Student: The target is Mini-ribonuclease 3, with this sequence: MALDYRILPGAALAYVGDAAFEVLVRRRLIEEGQTQSGKMSRLALSYVKATAQSEAADRILPLLTEEESDIFRRGRNAHGISAPKSAGTGEYRRATGLEALFGFLYLSGQDARAKELFLAAFPKVETEKTEGACP

The starting binder is an antibody Fv: VH: QVQLQQSGPRLVRPSQTLSLTCAISGDSITSSDAFWSWIRQSPSRGLEWLGRTSAGSTITNEYAVSVKSRITVNPDTSRNQFTLQLNSVTPEDTALYYCARGYPEVLFGAFDYWGQGTLVTVSS VL: QSALTQPASVSGSPGQSITISCTGTSSDVGSINLATWYQQHPDKAPKVLLYYVSQRASGVSSRFSGSKSGNTASLTISGLQAEDQADYHCSSLARNAQHVFGGGTKLTVL

Folding the sequences together gives this model.
């Protein structure tokens, strides 16, 4: 029997989503020409920090379906992931909501939708033709 | 190179079901990176997106609100094609119908490949 | 289905620049960051010109450029040529995984 991922706890969805979201980030970095893991780890912070994820949520919330919005709210309102809950900060809660959303999309096999929302959430930097760009 | 080839009847009577098929070559309908859509065009409404399917690891469909009660889009992975079924048609469904591919990672979901178009007339 | 508003027609002379606007509501299309522009010649399917507001599709002349301000995306065609005479459509991803198109703009090159 397949799990109904719509009813999973928000914290469980966010736990999976932390990993699923990271895969999308690392793929983006490879596509941008980054190949050194240390530099990739530093650059990934601009995507995975709670502030970055909270800002990304602002860009996609208007685009979500009702179901996706419900999942986001469930992650945002989750309690079990915030032991040091100074995480009562709105940014941490919104970041957890975003991760729950991507966890849900991953678990439910919605790969194209996840990529669509990731691109809306984190627009690619406009490509410039720089001299010496690796061919 | 990706090509979308449409087929189906060009005349449909009111109250019947409009059915069209879009055959894909040069790509797989099961690509996890693509949405496969039906879009129609008429002088009065211009371009109108009707719905899409993604047949990656899970089949997911989304339909335009205006036709959601009457539309089904079905992937056929064994034939590498997808179909449109629009039930209970009226003359207002007369339009030029296109199938198209949307590919989020390359063109941010823009429709980069289109079928040749099928003009469907709904008339008694 | 006019969640995106375009002028019905625009015209210009060869060599001039023209701009076509596409305005959405923030509640339906957000900040219009996913605006896409298509060119359509008679009896042909639309062809993507710009995506993600300002990114040119492969093979598209640099005479075509895009921008946005607020909820309005703009397509600018510089150095108008006779073959630019066509219909131009904008589109965007919208709420509830909907895709929306503007009503289209007929460009006449005088």
């Amino acid at each position: 029997m397949a799990l109904d991922y719509r009813i999973l706890p928000g914290a469980a969805l966010a736990y999976v989503g932390d990993a699923a979201f990271e895969v999308l980030v690392r793929r983006r970095l490879i596509e941008e020409g980054q190949t050194q893991s240390g530099k990739m780890s530093r650059l990934a912070l601009s995507y995975v920090k709670a502030t970055a994820q909270s800002e990304a949520a602002d860009r996609i919330l208007p685009l979500l379906t009702e179901e996706e919005s419900d999942i986001f709210r469930r992650g945002r309102n989750a309690h079990g992931i915030s032991a040091p809950k100074s995480a009562g900060t709105g940014e941490y809660r919104r970041a957890t909501g975003l991760e729950a959303l991507f966890g849900f999309l991953y678990l439910s096999g919605q790969d194209a939708r996840a990529k669509e929302l990731f691109l809306a959430a984190f627009p690619k930097v406009e490509t410039e033709k720089t001299e010496g760009a690796c061919p | 190179q990706v090509q979308l080839q449409q087929s189906g009847p060009r005349l449909v009577r009111p109250s019947q079901t409009l059915s069209l098929t879009c055959a894909i070559s040069g790509d797989s309908i099961t690509s996890s990176d693509a949405f496969w859509s039906w879009i129609r065009q008429s002088p009065s409404r211009g371009l109108e997106w009707l719905g899409r399917t993604s047949a990656g690891s899970t089949i997911t469909n989304e339909y335009a609100v205006s036709v959601k009660s009457r539309i089904t889009v079905n992937p056929d992975t064994s034939r590498n094609q997808f179909t449109l079924q629009l039930n209970s048609v009226t003359p207002e469904d007369t339009a030029l119908y296109y199938c198209a591919r949307g590919y989020p990672e390359v063109l941010f979901g823009a429709f980069d490949y289109w079928g040749q178009g099928t003009l469907v007339t709904v008339s008694s | 289905q006019s969640a995106l508003t375009q002028p019905a027609s625009v015209s210009g002379s060869p060599g001039q620049s023209i701009t076509i606007s596409c305005t959405g509501t923030s509640s339906d299309v957000g900040s219009i960051n996913l605006a896409t522009w298509y060119q359509q010649h008679p009896d042909k399917a639309p062809k993507v010109l710009l995506y993600y507001v300002s990114q040119r599709a492969s093979g598209v002349s640099s005479r075509f450029s895009g921008s946005k301000s607020g909820n309005t995306a703009s397509l600018t065609i510089s150095g108008l040529q006779a073959e630019d005479q066509a219909d131009y459509h904008c589109s965007s991803l919208a709420r509830n995984a909907q895709h929306v198109f503007g009503g289209g703009t007929k460009l006449t090159v005088l």

Where do they meet?

Tutor: Mainly along the target helix bearing Ala112, Arg113, Lys115 and Glu116, and on neighbouring loops. Binder residues take H: or L: for the heavy or light chain, each numbered sequentially; unprefixed residues are the target's. Every structure, gain, loss and tie here is a computational estimate, not a measurement.

Student: Tell me what swapping H:phenylalanine 35 to lysine does to affinity.

Tutor: It lowers predicted affinity sharply. H:Phe35 rests against target Ala112, Arg113 and Glu116, while the lysine variant cannot be placed reliably. Losing the ring and bringing a positive charge near Arg113 may both hurt. The starting design remains the current lead.

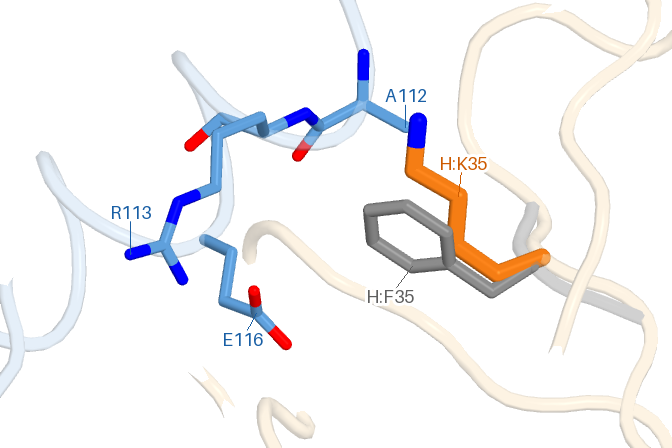
H:phenylalanine 35 (gray) to lysine (orange), laid onto the earlier pose, with target Ala112, Arg113 and Glu116 in blue. Dashes in these pictures mark polar contacts in a single prediction; only those that persist from model to model count as bonds in the text.

Student: Would H:aspartate 33 to serine make a stronger or a weaker candidate?

Tutor: Stronger, by prediction, and it becomes the current lead. A salt bridge to target Lys115 gives way to a hydrogen bond. Perhaps the small, neutral serine satisfies that lysine at a lower cost in shedding water.

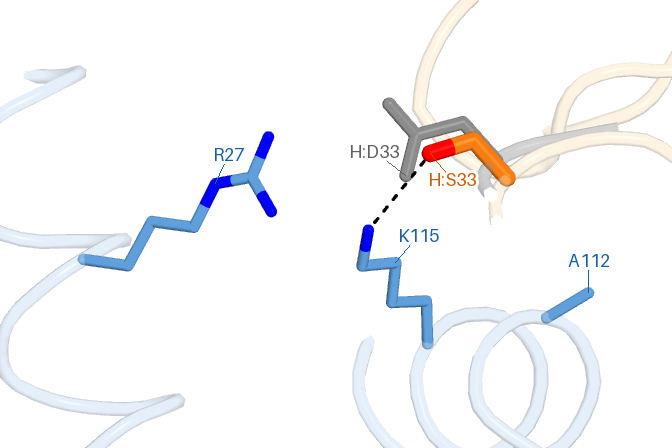
H:aspartate 33 to serine, with target Arg27, Ala112 and Lys115.

Student: Up, down, or flat: binding after L:glutamine 55 to serine?

Tutor: Flat, as modelled. Glutamine lies against target Glu126, whereas serine makes no lasting contact, so that touch seems dispensable. A tie leaves the current lead in place.

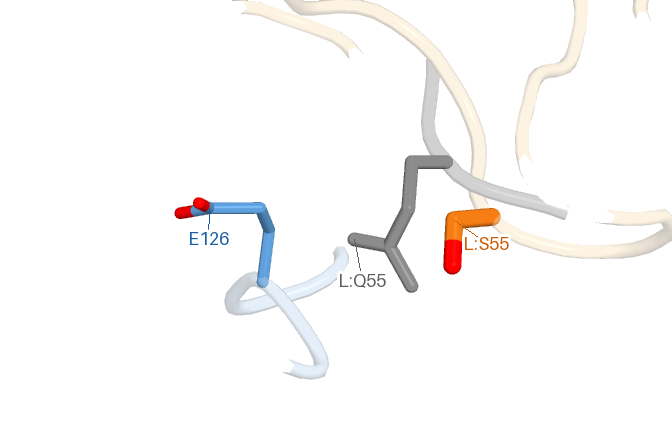
L:glutamine 55 to serine, with target Glu126.

Student: Were the binder to carry H:glutamate 105 to isoleucine, how would it fare?

Tutor: Far worse than the current lead, the prediction says. The glutamate forms salt bridges with target Arg27 and Lys115, despite the like-charged Glu31 nearby. With isoleucine, no trustworthy binding arrangement emerges, which suggests those charge pairs anchor the loop.

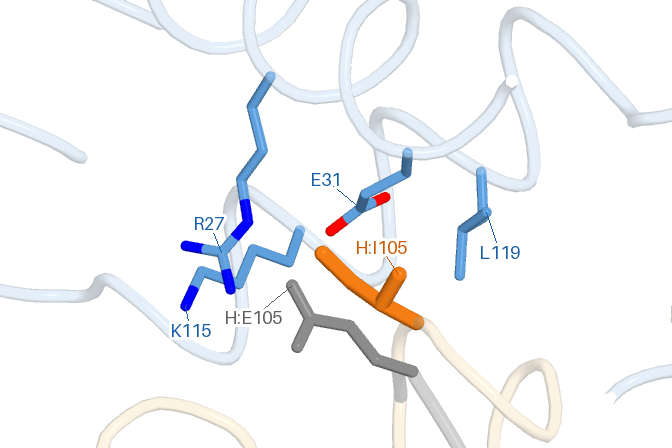
H:glutamate 105 to isoleucine, with target Arg27, Glu31, Lys115 and Leu119.

Student: Is L:glutamine 55 to asparagine better, worse, or the same for binding?

Tutor: The same, as computed. The shorter amide still reaches target Glu126, and H:Phe108 picks up contact with Lys124, to no evident benefit. The glutamine stays.

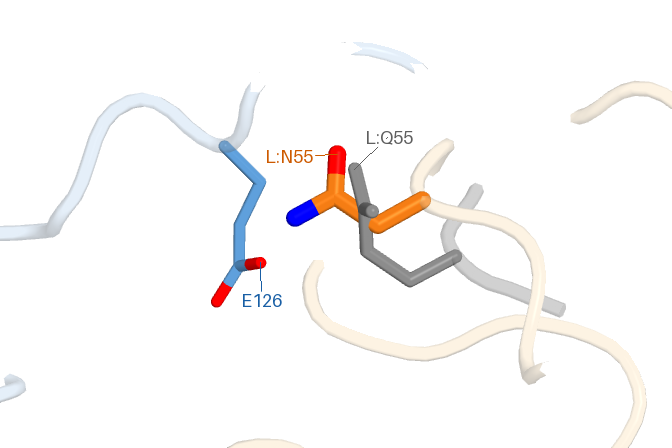
L:glutamine 55 to asparagine, with target Glu126.

Student: What does H:proline 104 to valine do to affinity?

Tutor: It raises predicted affinity, and this variant becomes the current lead. Both residues sit against target Lys115 and Glu116. Nearby, H:Ser32 gains a hydrogen bond to Lys115 and loses contact with Asp111. Valine may let the loop settle in a way that proline's rigid ring prevents.

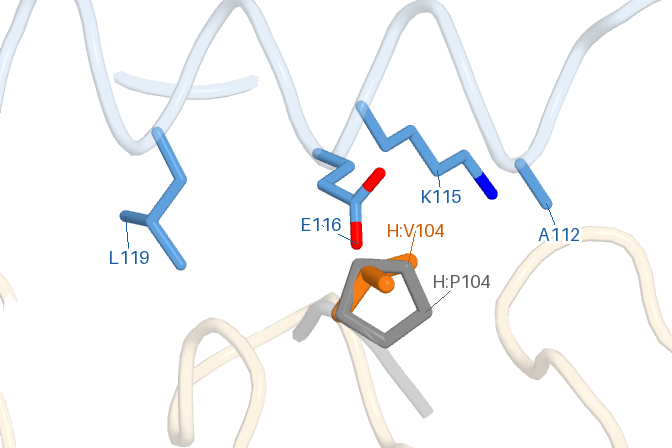
H:proline 104 to valine, with target Ala112, Lys115, Glu116 and Leu119.

Student: Is H:serine 54 to valine a stronger or a weaker candidate?

Tutor: Much weaker, by prediction. Either residue only grazes target Ala112, so the local contacts don't explain it. Elsewhere, H:Ser32 loses its hydrogen bond to Lys115 and H:Val104 leaves Glu116, although L:Tyr52 gains bonds to the backbone of Phe122 and Lys124. A branched side chain may distort the second heavy-chain loop and disturb the central fit.

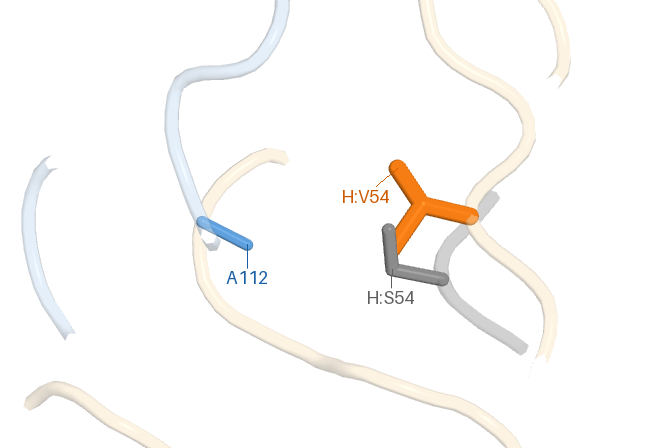
H:serine 54 to valine, with target Ala112.

Student: Up, down, or flat after H:serine 54 to glycine?

Tutor: Predicted binding is flat, so serine stays. Glycine gives up the faint touch on target Ala112, while H:Ser57 and H:Thr58 gain hydrogen bonds to Asp111 and Gly109, respectively. Taken with the valine result, this suggests that smallness matters more here than the hydroxyl.

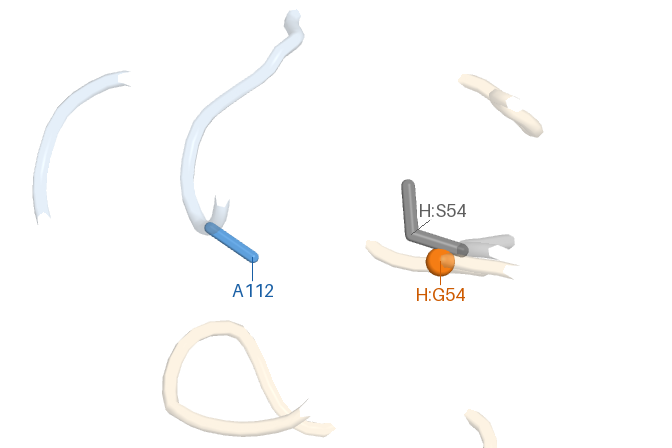
H:serine 54 to glycine, with target Ala112.

Student: How would a binder carrying H:threonine 58 to glycine fare?

Tutor: It is expected to match the current lead. Threonine's hydrogen bond to the backbone of target Ser108 is replaced by one between the glycine's backbone and that of Gly109. One bond plausibly compensates for the other.

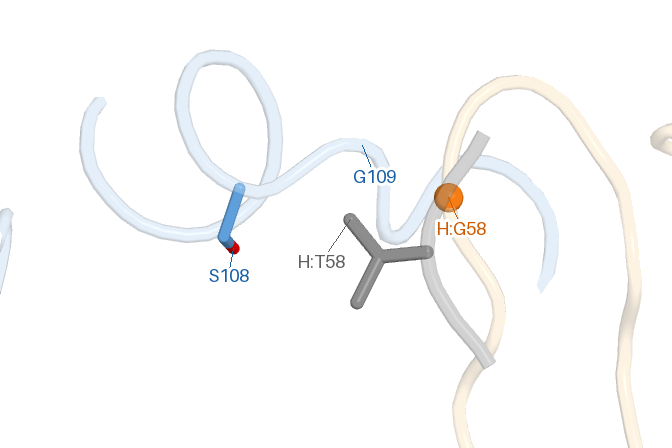
H:threonine 58 to glycine, with target Ser108 and Gly109.

Student: Take H:valine 104 to proline, L:serine 31 to asparagine and L:glutamine 55 to arginine together. Better, worse, or the same?

Tutor: Worse, as computed. L:Arg55 adds a salt bridge with target Glu126 and bonds to the backbone of Lys124 instead of Glu126. However, L:Asn31 loses serine's slight contact with Leu63, and H:Ser32 loses its bond to Lys115. Proline still meets Lys115 and Glu116 but is the likeliest culprit, since replacing it alone helps.

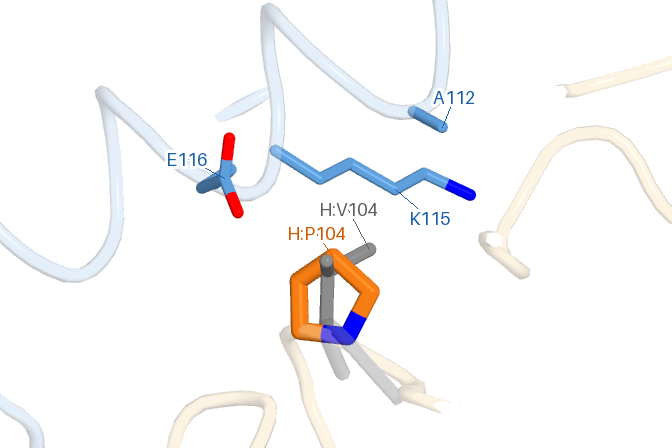
H:valine 104 to proline, with target Ala112, Lys115 and Glu116.

Student: Tell me what L:tyrosine 52 to phenylalanine does to affinity.

Tutor: It leaves predicted affinity unchanged. The ring stays against target Pro123 and also reaches Leu119, while H:Glu105 is no longer close to Glu31. The hydroxyl appears optional in this setting, but tyrosine is retained.

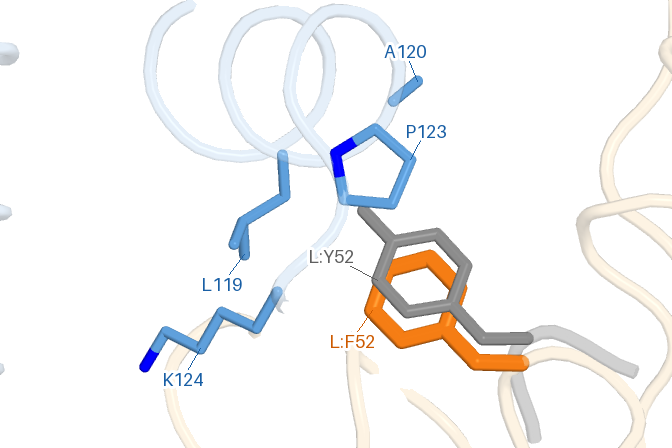
L:tyrosine 52 to phenylalanine, with target Leu119, Ala120, Pro123 and Lys124.

Student: Would L:serine 31 to alanine be stronger or weaker?

Tutor: Neither; it is modelled as equivalent. Serine only brushes target Leu63 and alanine has no stable contact, so this position probably contributes little. H:Ser32 also regains contact with Asp111.

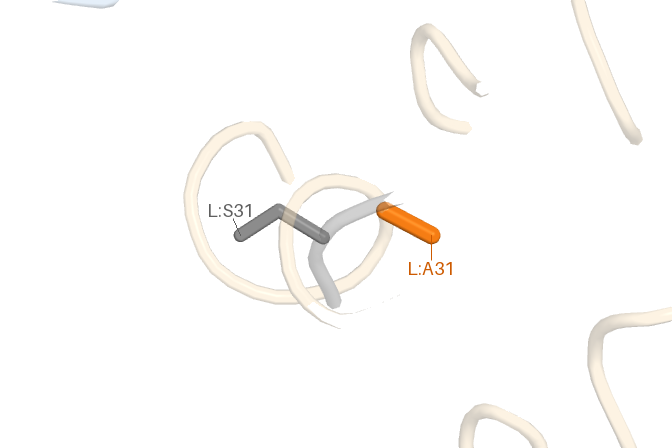
L:serine 31 to alanine, with no target residue close enough to draw.

Student: Up, down, or flat with H:phenylalanine 35 to tyrosine, L:glutamine 55 to lysine and L:asparagine 96 to leucine?

Tutor: Predicted binding goes down. H:Tyr35 keeps target Ala112 and bonds to the backbone of Arg113, but loses the packing against Arg113 and Glu116. L:Lys55 leaves Glu126 and merely skims Val125 and Thr130. L:Leu96 keeps the backbone bond with Leu64, trading a bond to Glu66 for contact with Thr65. Any of the three could be responsible.

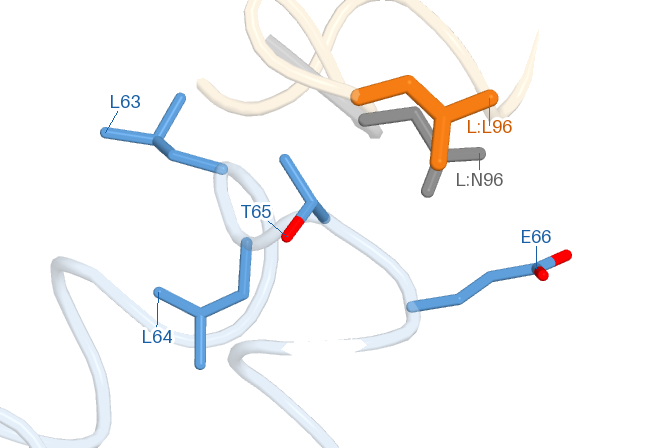
L:asparagine 96 to leucine, with target Leu63, Leu64, Thr65 and Glu66.

Student: Were the binder to carry H:serine 32 to tyrosine, H:phenylalanine 35 to histidine and H:valine 104 to leucine, how would it fare?

Tutor: Far worse than the current lead, by prediction. H:Tyr32 leans on target Asp111 but lacks serine's bonds to Ala112 and Lys115. H:His35 hardly reaches Glu116 and loses Ala112 and Arg113. H:Leu104 adds Ala112 to valine's contacts, and H:Ser57 and H:Thr58 gain backbone bonds. The lost phenylalanine packing is a reasonable suspect, though this variant cannot isolate it.

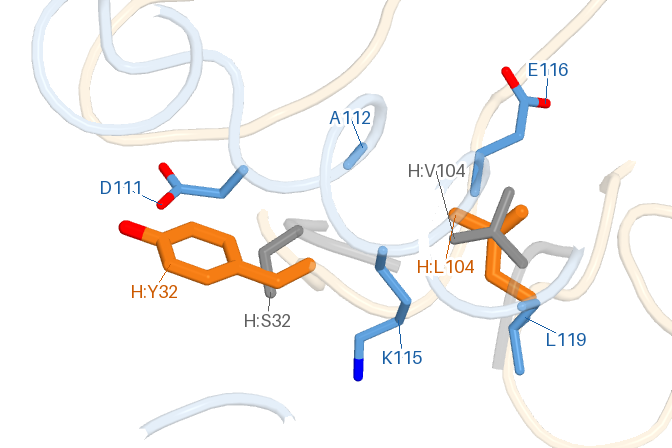
H:valine 104 to leucine and H:serine 32 to tyrosine, with target Asp111, Ala112, Lys115 and Glu116.

Student: Is the variant with H:glycine 102 to tyrosine, L:tyrosine 51 to arginine and L:asparagine 96 to glycine better, worse, or the same?

Tutor: Better, as computed, and all three swaps enter the current lead. Their own contacts explain little. H:Tyr102 just reaches target Glu116, where glycine had no steady partner. L:Arg51, in the framework, loses a faint touch on Glu126. L:Gly96 gives up bonds to Leu64 and Glu66 and only skims Pro62 through Thr65.

The binder shifts, however: H:Val106 now nestles against Leu24 and Arg27, H:Ser32 trades a bond to Lys115 for contact with Asp111, and H:Phe108 leaves Leu119. The gain may come from this reseating, and no single swap can be credited.

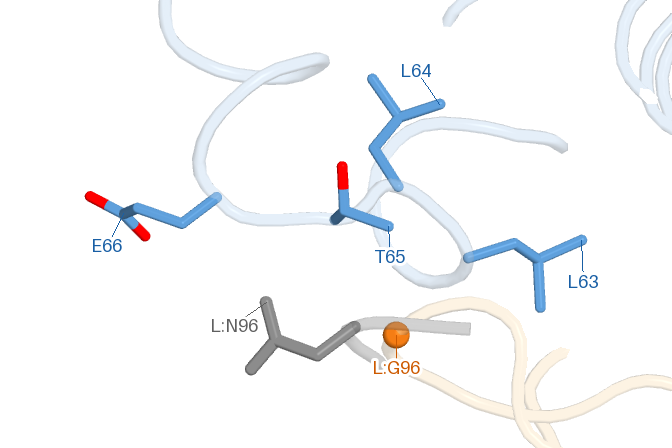
L:asparagine 96 to glycine, with target Leu63, Leu64, Thr65 and Glu66.

Student: What does H:tyrosine 102 to lysine do to affinity?

Tutor: It leaves computed affinity about where it is. A glancing contact with target Glu116 becomes a salt bridge, while L:Tyr52 loses its bond to the backbone of Leu119. The two effects may cancel, and tyrosine stays.

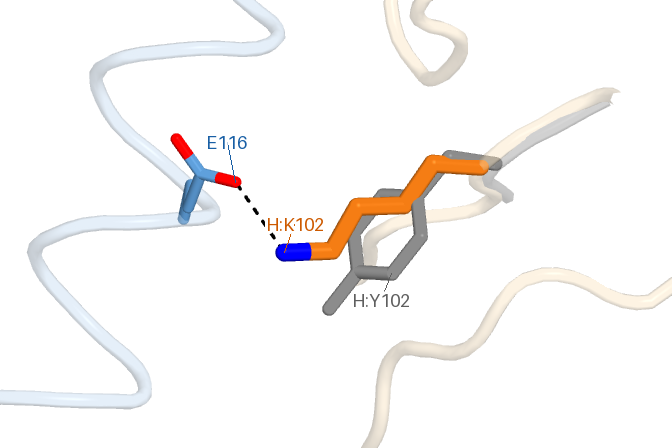
H:tyrosine 102 to lysine, with target Glu116.

Student: Would H:serine 32 to tyrosine alone make a stronger or a weaker candidate?

Tutor: Neither, by prediction. Tyrosine keeps the contact with target Asp111 and the backbone bond with Ala112, but loses serine's backbone bond to Lys115. L:Asn33 gains a hold on Ala120 as L:Tyr52 comes off Pro123. This hints that the earlier triple containing this swap suffers from its other changes, though the backgrounds differ.

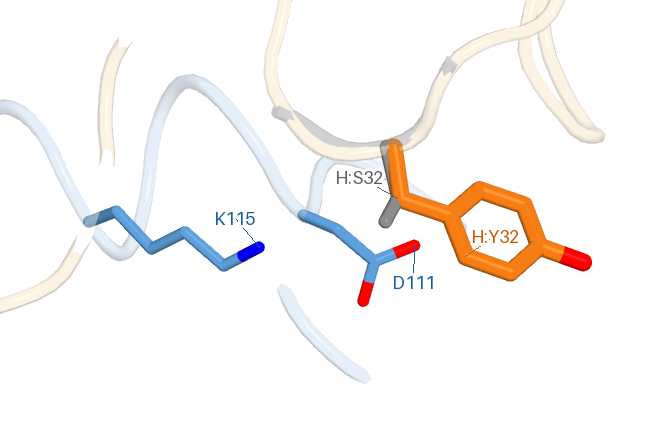
H:serine 32 to tyrosine, with target Asp111 and Lys115.

Student: Which design comes out best overall?

Tutor: The one carrying H:Ser33, H:Tyr102, H:Val104, L:Arg51 and L:Gly96. It is predicted to bind far better than the start, with a confidently modelled interface. Its sequence is: VH: QVQLQQSGPRLVRPSQTLSLTCAISGDSITSSSAFWSWIRQSPSRGLEWLGRTSAGSTITNEYAVSVKSRITVNPDTSRNQFTLQLNSVTPEDTALYYCARYYVEVLFGAFDYWGQGTLVTVSS VL: QSALTQPASVSGSPGQSITISCTGTSSDVGSINLATWYQQHPDKAPKVLLRYVSQRASGVSSRFSGSKSGNTASLTISGLQAEDQADYHCSSLARGAQHVFGGGTKLTVL

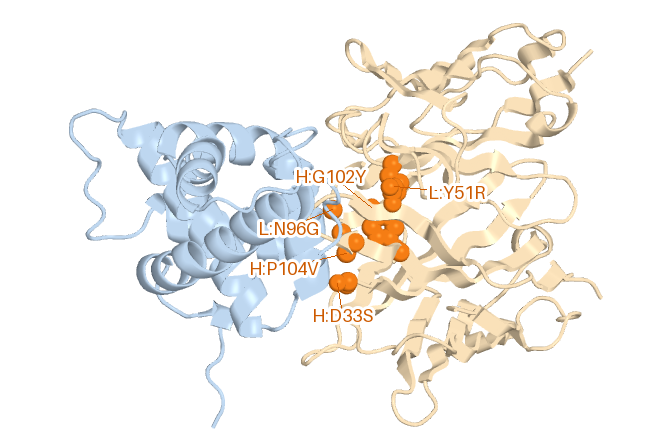
The whole final complex, target pale blue and binder pale orange, with side chains that differ from the start as orange spheres.

Student: So what does this target want from a binder?

Tutor: The predictions favor a close fit on the helix from Ala112 to Glu116: a nonpolar aromatic ring at H:35, valine over proline at H:104, and a small, neutral hydrogen-bonding residue at H:33 for Lys115. They also favor an acid at H:105 bridging Arg27 and Lys115. Around that core, the final model has H:Arg52 pairing with Glu116, hydrophobic H:Val106 and H:Leu107 covering the helix around Arg28, and L:Tyr52 lying on Leu119 and Pro123 while bonding to the target backbone.

They argue against lysine at H:35, and less directly against tyrosine or histidine there. They also disfavor isoleucine at H:105 and valine at H:54, which seems to need something small. The single swaps at H:32, H:58, L:31 and L:55 make little difference, and an extra salt bridge does not by itself mean better predicted binding.